A nanobody against V-type ATP synthase subunit F

A glutamate on a loop of the target, V-type ATP synthase subunit F from Bacillota, lay in the clasp of the starting nanobody's CDR2, held largely by backbone hydrogen bonds. Nothing here was measured in a laboratory: the structures were predicted, and each effect was judged from a computed assessment of the interface.

Target sequence: MKFFVLSDKPDVYLGMRLAGMDGAVVENRTEALDKIREIVAAKEVGILLITGELMDQCEPELTAIRRDNRLPVMTRISDRSGESATKGLERYVHESLGINL

Starting nanobody: QVQLQESGGGLVQAGGSLRLSCAASGRTFSLKLMGWFRQAPGKEREFVTAISRIRGTTNYADSVKGRFTISRDNAKNTAYLQMNSLKPEDTAVYYCAGTASSPGSRYFQELYWGQGTQVTVSS

Modelled complex:
Amino acid sequence: MKFFVLSDKPDVYLGMRLAGMDGAVVENRTEALDKIREIVAAKEVGILLITGELMDQCEPELTAIRRDNRLPVMTRISDRSGESATKGLERYVHESLGINL
Amino acid sequence: QVQLQESGGGLVQAGGSLRLSCAASGRTFSLKLMGWFRQAPGKEREFVTAISRIRGTTNYADSVKGRFTISRDNAKNTAYLQMNSLKPEDTAVYYCAGTASSPGSRYFQELYWGQGTQVTVSS
């Protein structure tokens, strides 16, 4: 199962990249939606992690995309920066999805 | 590909200032983030700061907020780190980092590293 992080927060993106997760940084809603559509079309990502503010900016289009596609599972993650973002992600994935990173 | 080269490191007394530069070359039009990480001896590489291309959105590690300022000149493909009120604990190798799309990866971005520049802050 492949994880992917999409964020407009540089420190969140960079922290997840250092933990070995593929991803992309985008700077606005248009870039985010374009990237999400590319990810969905590629059919290589199982879990797409999106920081909450960016995820909210992508509505209502994101809801339509999620309705039309079973994968990736799109999951909100914290916008908060720092070392705890990576550890919080590992804990969330383990506890909620039953997957060890 | 993108190549990153840091400069401006050196020895400075506590309370002093330094300005680091990171010059990018290659496929620089695809750079999104530029930033710095640092690594002290025996420690893991840690995030210092980054800046985005279009909005200029900045993030800072708590340990450097108010003392360090990142900026970038997109025309010169260069990022700058102004480091003020330097402390001995700021001593580290500072690595420039950048993110850019790779020709072989249609939807994800690659992380590129410079070779590092030494910053030493004496008490």

Residues are numbered sequentially along each chain, without an antibody numbering scheme. That glutamate was Glu27. Elsewhere on the target, a helix presented Pro10, Tyr13, Leu14, Arg17 and Leu18, a strand ran through Gly23, Ala24 and Val25, and Phe4, Ile39 and Ala42 formed a hydrophobic patch near Glu44. Each mutant carried one change to the best design so far, called the incumbent. Throughout, the changed residue is the binder's and its contact partners are the target's.

Mutant 1. Phe108→Ala removed a CDR3 ring that had rested against Phe4. With the binder so modified, its predicted affinity held steady. Alanine only grazed Phe4 and Gly23, and the binder's Glu110 lost its salt bridge to Arg17. The ring had apparently contributed little, and the starting design remained the incumbent.

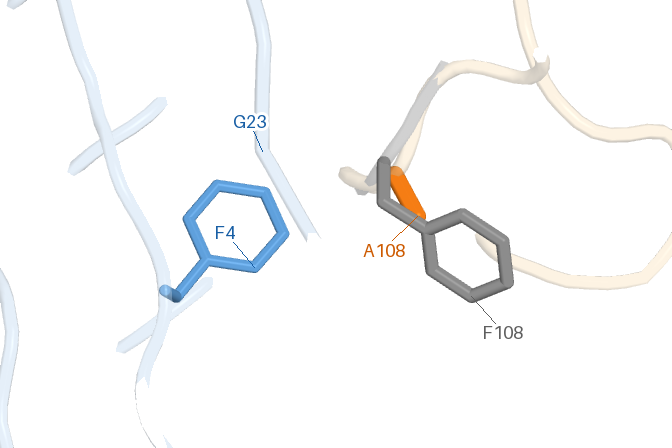
Phe108→Ala near the target's Phe4 and Gly23, with the old side chain in gray, the new one in orange and target residues in blue. The close-ups each come from a single predicted structure, whose polar contacts are dashed; some don't hold up in repeat predictions, and the text doesn't count them.

Mutant 2. Lys32→Gly stripped away a CDR1 side chain that had lain against Val25 and formed salt bridges with Glu27 and Glu31. Here is what it did: it lowered predicted affinity sharply. The binder could no longer be placed on the target with confidence. Lysine offers both a greasy stem and a charged tip, and losing them probably cost CDR1 its anchor.

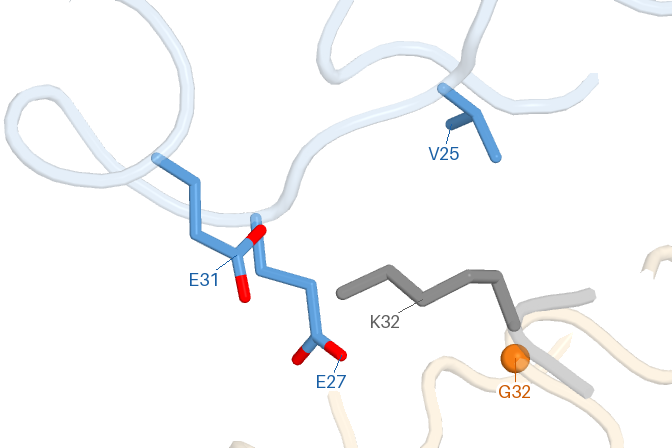
Lys32→Gly beside the target's Val25, Glu27 and Glu31.

Mutant 3. Phe108→Arg put a long, positive side chain in place of the ring that touched Phe4. It appeared, in the model, to improve binding. Arginine formed salt bridges with Asp22 and Glu44, although it also came near the like charge of Lys2. Pairing with these acids, which neither phenylalanine nor alanine could do, likely outweighed the repulsion. This mutant became the incumbent.

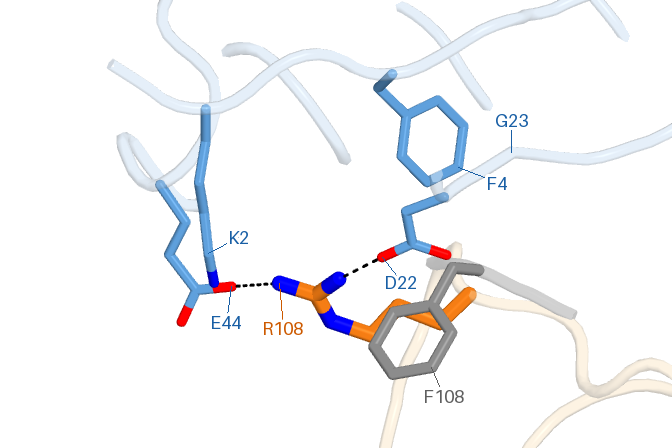
Phe108→Arg among the target's Lys2, Phe4, Asp22, Gly23 and Glu44.

Mutant 4. Arg106→Pro replaced a CDR3 residue that, in the new incumbent, leaned on Glu38. In terms of predicted binding, it was a step backward. Proline made only glancing contact with Lys35 and Glu38. Its ring restricts the backbone and removes an amide hydrogen, which may have suited the loop poorly.

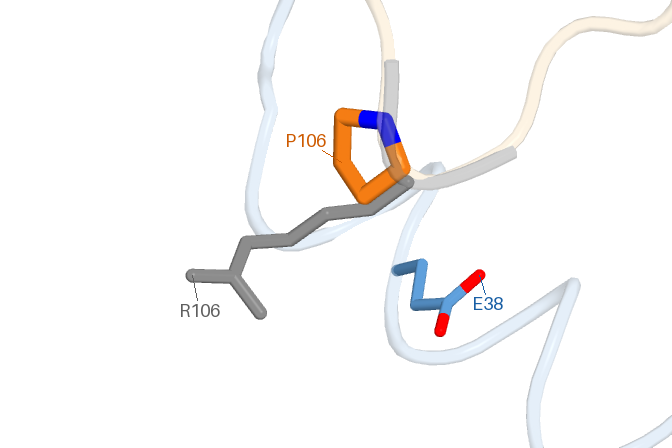
Arg106→Pro next to the target's Glu38.

Mutant 5. Ile54→Tyr altered a CDR2 residue that had pressed against Glu27 and hydrogen-bonded to it through the backbone. The modified binder's computed affinity stayed about level. Tyrosine kept both interactions and added none, as one might expect where the hydrogen bond comes from the main chain.

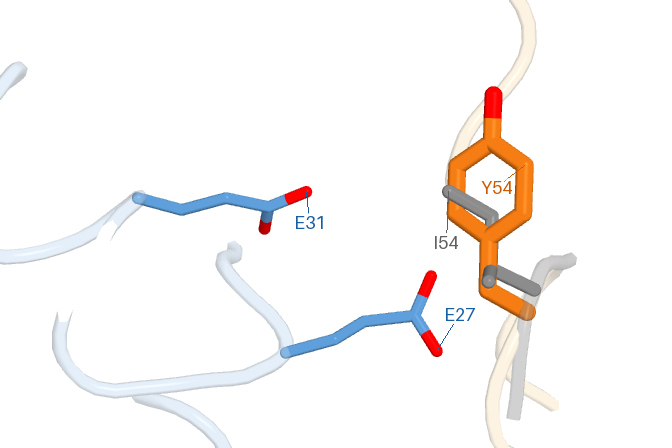
Ile54→Tyr near the target's Glu27 and Glu31.

Mutant 6. Ile54→Lys brought a positive charge to the same spot beside Glu27. This kept predicted affinity essentially unchanged. Lysine preserved the backbone bond and the packing but formed no salt bridge. A nearby opposite charge does not guarantee a pairing, and this position seemed to work mainly through its backbone. Isoleucine stayed.

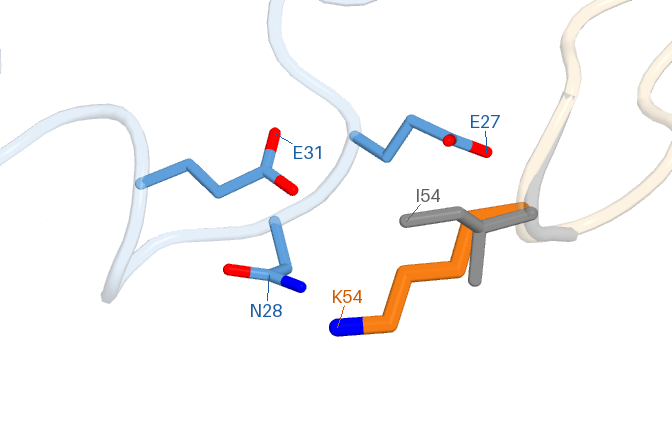
Ile54→Lys with the target's Glu27, Asn28 and Glu31.

Mutant 7. Arg106→Tyr exchanged the arginine lying against Glu38 for an aromatic ring. It appeared to impair modelled binding severely. Yet tyrosine still touched Glu38, and its backbone gained a hydrogen bond to Lys35. The contacts did not explain so large a loss.

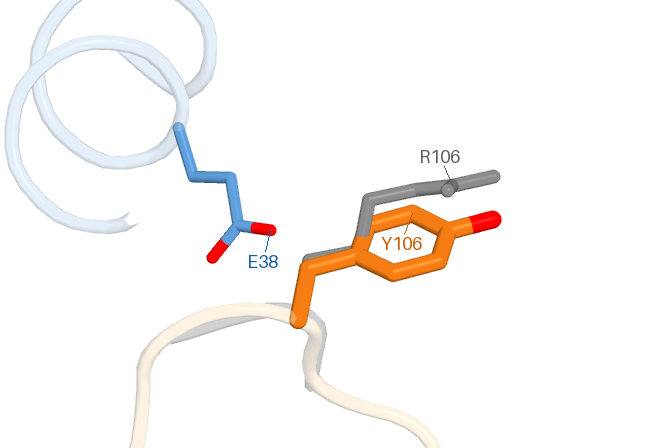
Arg106→Tyr beside the target's Glu38.

Mutant 8. Leu111→Met swapped a branched CDR3 side chain resting on Arg17 for a more flexible one. For predicted binding, it was neither a gain nor a loss relative to the incumbent. Methionine reached Leu14 as well as Arg17. Either hydrophobic residue seemed adequate against this helix, so leucine was retained.

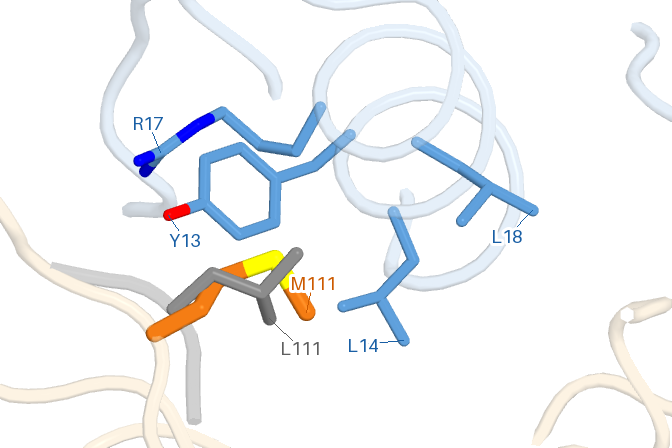
Leu111→Met facing the target's Tyr13, Leu14, Arg17 and Leu18.

Mutant 9. Tyr107→Lys changed a CDR3 residue that had nestled among Phe4, Glu38, Ile39, Ala42 and Val45 while hydrogen-bonding to Glu44. Once the binder was modified this way, its predicted affinity fell steeply. No reliable bound arrangement emerged. Despite the acids around it, this patch is largely hydrophobic, and a slender, charged side chain was probably a poor substitute for the ring.

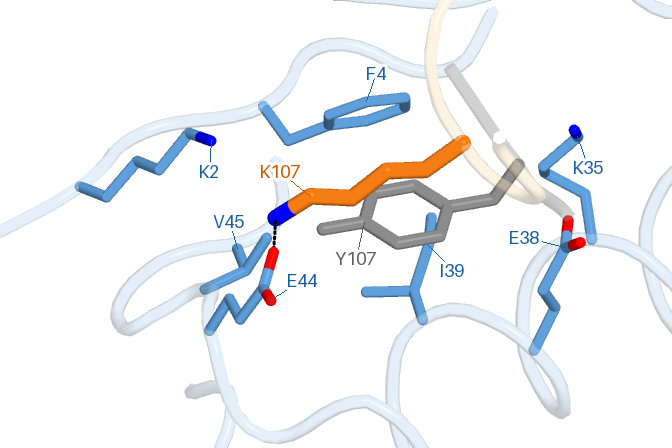
Tyr107→Lys amid the target's Phe4, Glu38, Ile39, Glu44 and Val45.

Mutant 10. Tyr107→Leu offered the same patch a smaller hydrophobic residue, without the hydroxyl that could bond to Glu44. Its effect was to lower computed affinity greatly. Leucine still met Phe4, Glu38, Ile39 and Ala42, and its backbone bonded to Lys35, but the links to Val45 and Glu44 were gone. Hydrophobicity alone seemed insufficient. Tyrosine's reach, flat ring and polar tip may all have mattered.

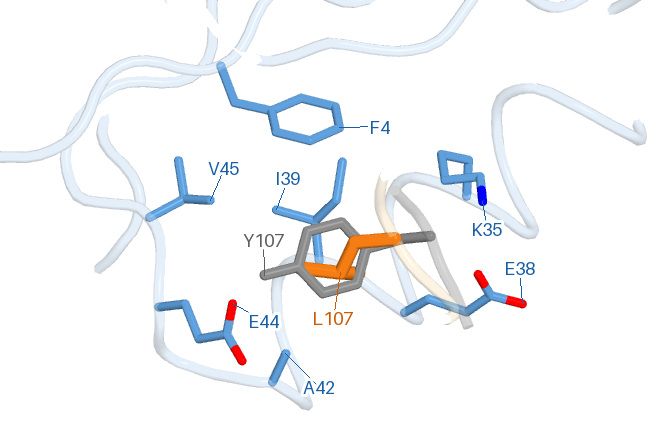
Tyr107→Leu with the target's Phe4, Ile39, Ala42, Glu44 and Val45.

Mutant 11. Gln109→Asp shortened a CDR3 residue and made it negative; glutamine had touched Ala24 and hydrogen-bonded to the backbone of Val25, while its own backbone bonded to Arg17. The change appeared to strengthen predicted binding. Aspartate kept the Ala24 and Val25 contacts and traded the Arg17 bond for a backbone-to-backbone bond with Gly23. The binder's Lys32 also exchanged its Glu31 salt bridge for a hydrogen bond to the Val25 backbone. A compact carboxylate may have fitted more snugly against the strand. This mutant, carrying Arg108 and Asp109, became the incumbent.

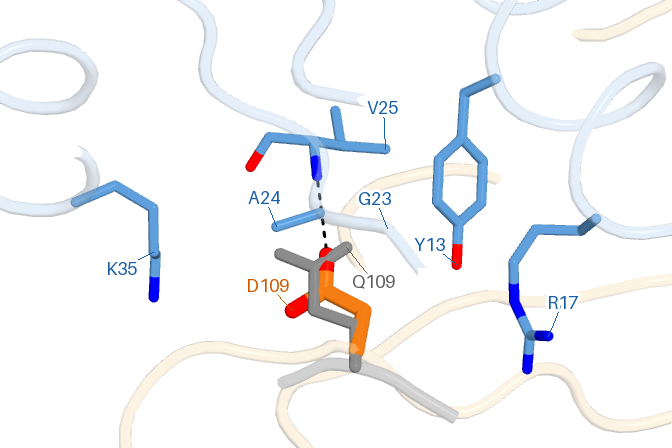
Gln109→Asp near the target's Tyr13, Arg17, Gly23, Ala24 and Val25.

Mutant 12. Asp109→Thr placed a neutral, beta-branched residue where aspartate had engaged Gly23, Ala24 and Val25. In terms of modelled binding, it was a long step back from the incumbent. Threonine hydrogen-bonded to Tyr13, Arg17 and Gly23 but let go of Ala24 and Val25, and the binder's Ile54 parted from Glu27. Shortness was evidently not enough, and the new bonds may have come at the price of a shifted interface.

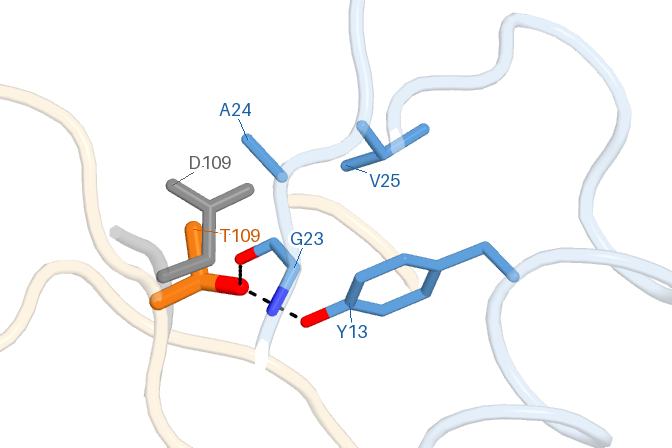
Asp109→Thr beside the target's Tyr13, Gly23, Ala24 and Val25.

Mutant 13. Thr99→Val replaced a hydroxyl with a methyl group at the base of CDR3, where threonine had lain against Tyr13. With this modification, the binder's predicted affinity rose. Valine kept that contact, while the binder's Asp109 came against Tyr13, its Tyr107 reached Val45 and its Glu110 regained the Arg17 salt bridge. Threonine had no hydrogen bond to the target in the incumbent, so a nonpolar residue of the same shape probably suited the ring better. Val99 joined Arg108 and Asp109 in the new incumbent.

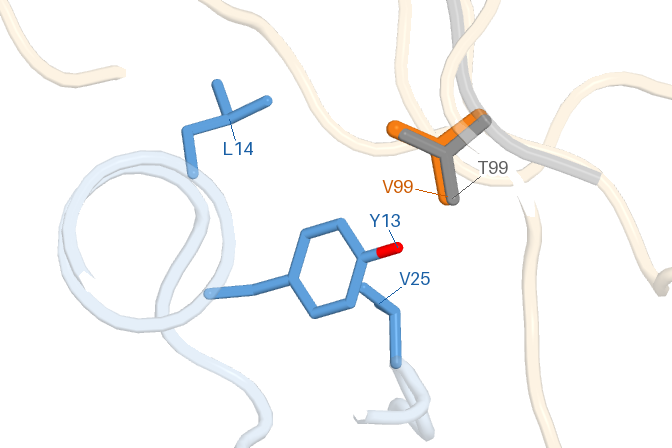
Thr99→Val with the target's Tyr13, Leu14 and Val25.

Mutant 14. Lys32→Trp put a bulky ring system in place of the lysine, which now lay on Val25 and bonded to its backbone, close to the like charge of Lys35. It cut expected affinity heavily. Tryptophan found no lasting partner. The binder's Leu33 also lost Leu14 and Val25, and its Arg53 lost the backbone bond to Glu27. Together with the glycine result, this suggested a need for a slim side chain with a hydrogen-bonding tip.

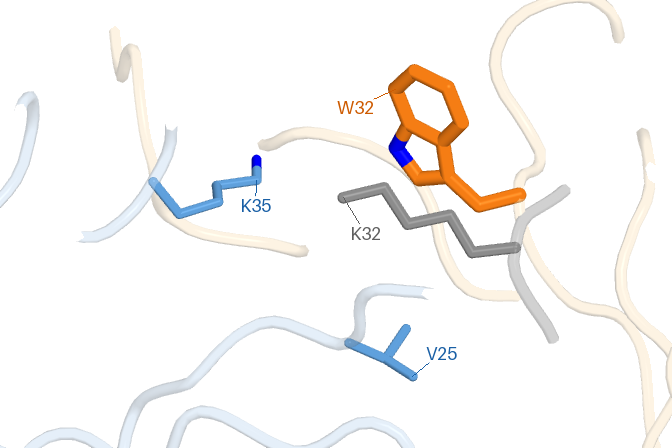
Lys32→Trp near the target's Val25 and Lys35.

Mutant 15. Asp109→Leu substituted a nonpolar residue of similar shape for the aspartate, which touched Tyr13 and Ala24 and bonded to the backbones of Gly23 and Val25. It appeared to weaken predicted binding drastically. The model settled on no convincing complex. Leucine's side chain cannot hydrogen-bond, so it may have covered the strand's polar backbone without offering it a partner.

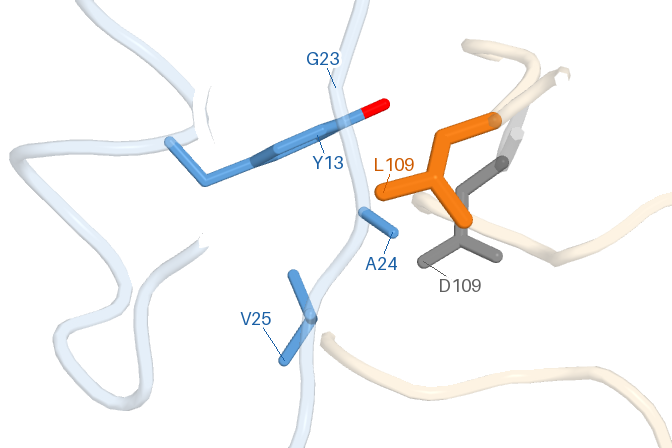
Asp109→Leu, laid onto the earlier design's pose, with the target's Tyr13, Gly23, Ala24 and Val25.

Mutant 16. Arg106→Trp enlarged a residue that by this stage merely brushed Lys35 and Glu38. In computed binding, it neither gained nor lost ground against the incumbent. Tryptophan settled onto Glu38 and Ala42 to no evident benefit, and arginine stayed. Why this ring was tolerated when tyrosine had not been was unclear, though the two were tried in different incumbents.

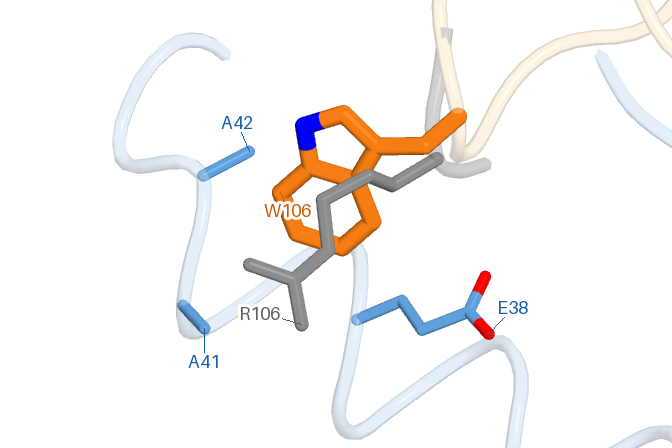
Arg106→Trp against the target's Glu38, Ala41 and Ala42.

Mutant 17. Asp109→Gln restored the original residue where aspartate met Tyr13, Gly23, Ala24 and Val25. With the binder thus modified, its predicted affinity fell. Glutamine still bonded to the Val25 backbone, but its own backbone turned from Gly23 to Arg17, and the binder's Lys32 left Val25 for Glu31. This largely reversed the rearrangement in mutant 11, supporting the idea that aspartate helped seat both residues on the strand.

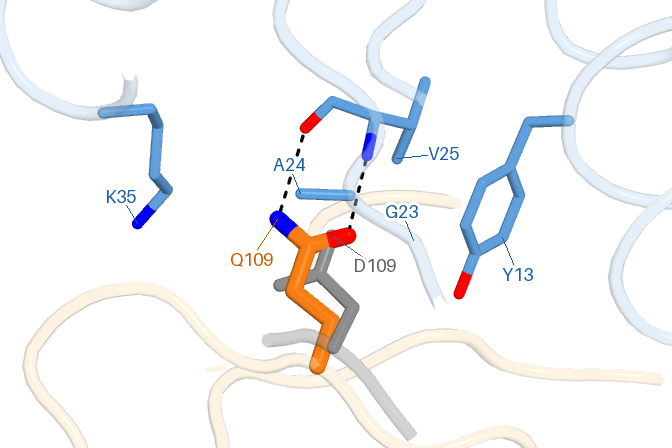
Asp109→Gln with the target's Tyr13, Gly23, Ala24, Val25 and Lys35.

Mutant 18. Arg106→Met removed the charge from the side chain that skimmed Lys35 and Glu38. It left modelled affinity about where it had been. Methionine was just as loosely engaged with both, suggesting that arginine's charge did little here.

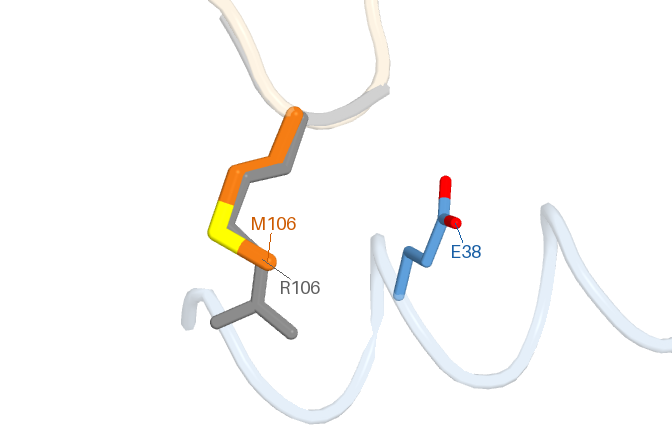
Arg106→Met near the target's Glu38.

Mutant 19. Arg53→Lys exchanged one positive residue for another at a CDR2 position whose backbone bonded to Glu27. It appeared to have no real effect on predicted binding. Lysine kept the bond, which presumably depended little on the side chain, and the incumbent stood.

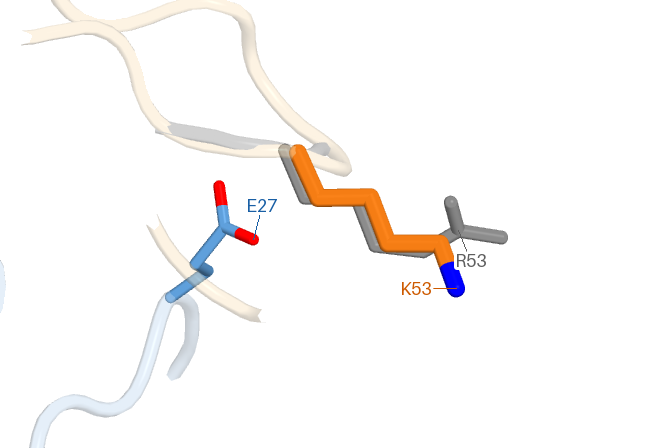
Arg53→Lys beside the target's Glu27.

The best design overall was mutant 13, which combined Phe108→Arg, Gln109→Asp and Thr99→Val. Its interface was modelled with confidence, and it was predicted to bind far better than the starting nanobody.

Final nanobody: QVQLQESGGGLVQAGGSLRLSCAASGRTFSLKLMGWFRQAPGKEREFVTAISRIRGTTNYADSVKGRFTISRDNAKNTAYLQMNSLKPEDTAVYYCAGVASSPGSRYRDELYWGQGTQVTVSS

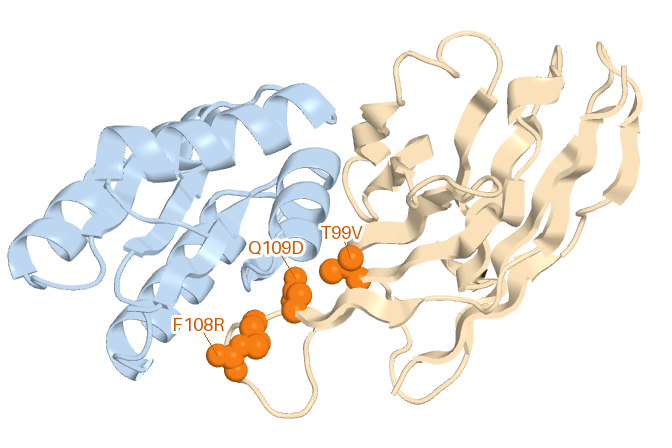
The final complex, with the target in pale blue, the binder in pale orange and the side chains that differ from the start as orange spheres.

As for what this target wants from a binder, the predictions favored tyrosine at binder position 107, covering the target's Phe4, Ile39, Ala42 and Val45 and bonding to Glu44, with arginine at 108 to pair with Asp22 and Glu44. Against the target's strand from Gly23 to Val25, they favored a compact aspartate at 109 and a slim, polar-tipped lysine at 32. A small hydrophobic residue, valine, was preferred at 99 against the target's Tyr13.

CDR2 held the target's Glu27 largely through its backbone, and the side chains tried at 53 and 54 made little predicted difference. Leucine and methionine served about equally at 111. The binder's Leu33, Phe37, Phe47 and Trp113 together covered the target's Leu14 and Leu18, but were never varied, so their importance was untested.

The predictions argued against lysine or leucine at 107, glycine or tryptophan at 32, and threonine, leucine or, less severely, glutamine at 109. Position 106 accepted tryptophan and methionine, but proline and especially tyrosine were disfavored there. Added contacts alone were a poor guide, and the models favored side chains whose shape and polarity matched the part of the target they faced.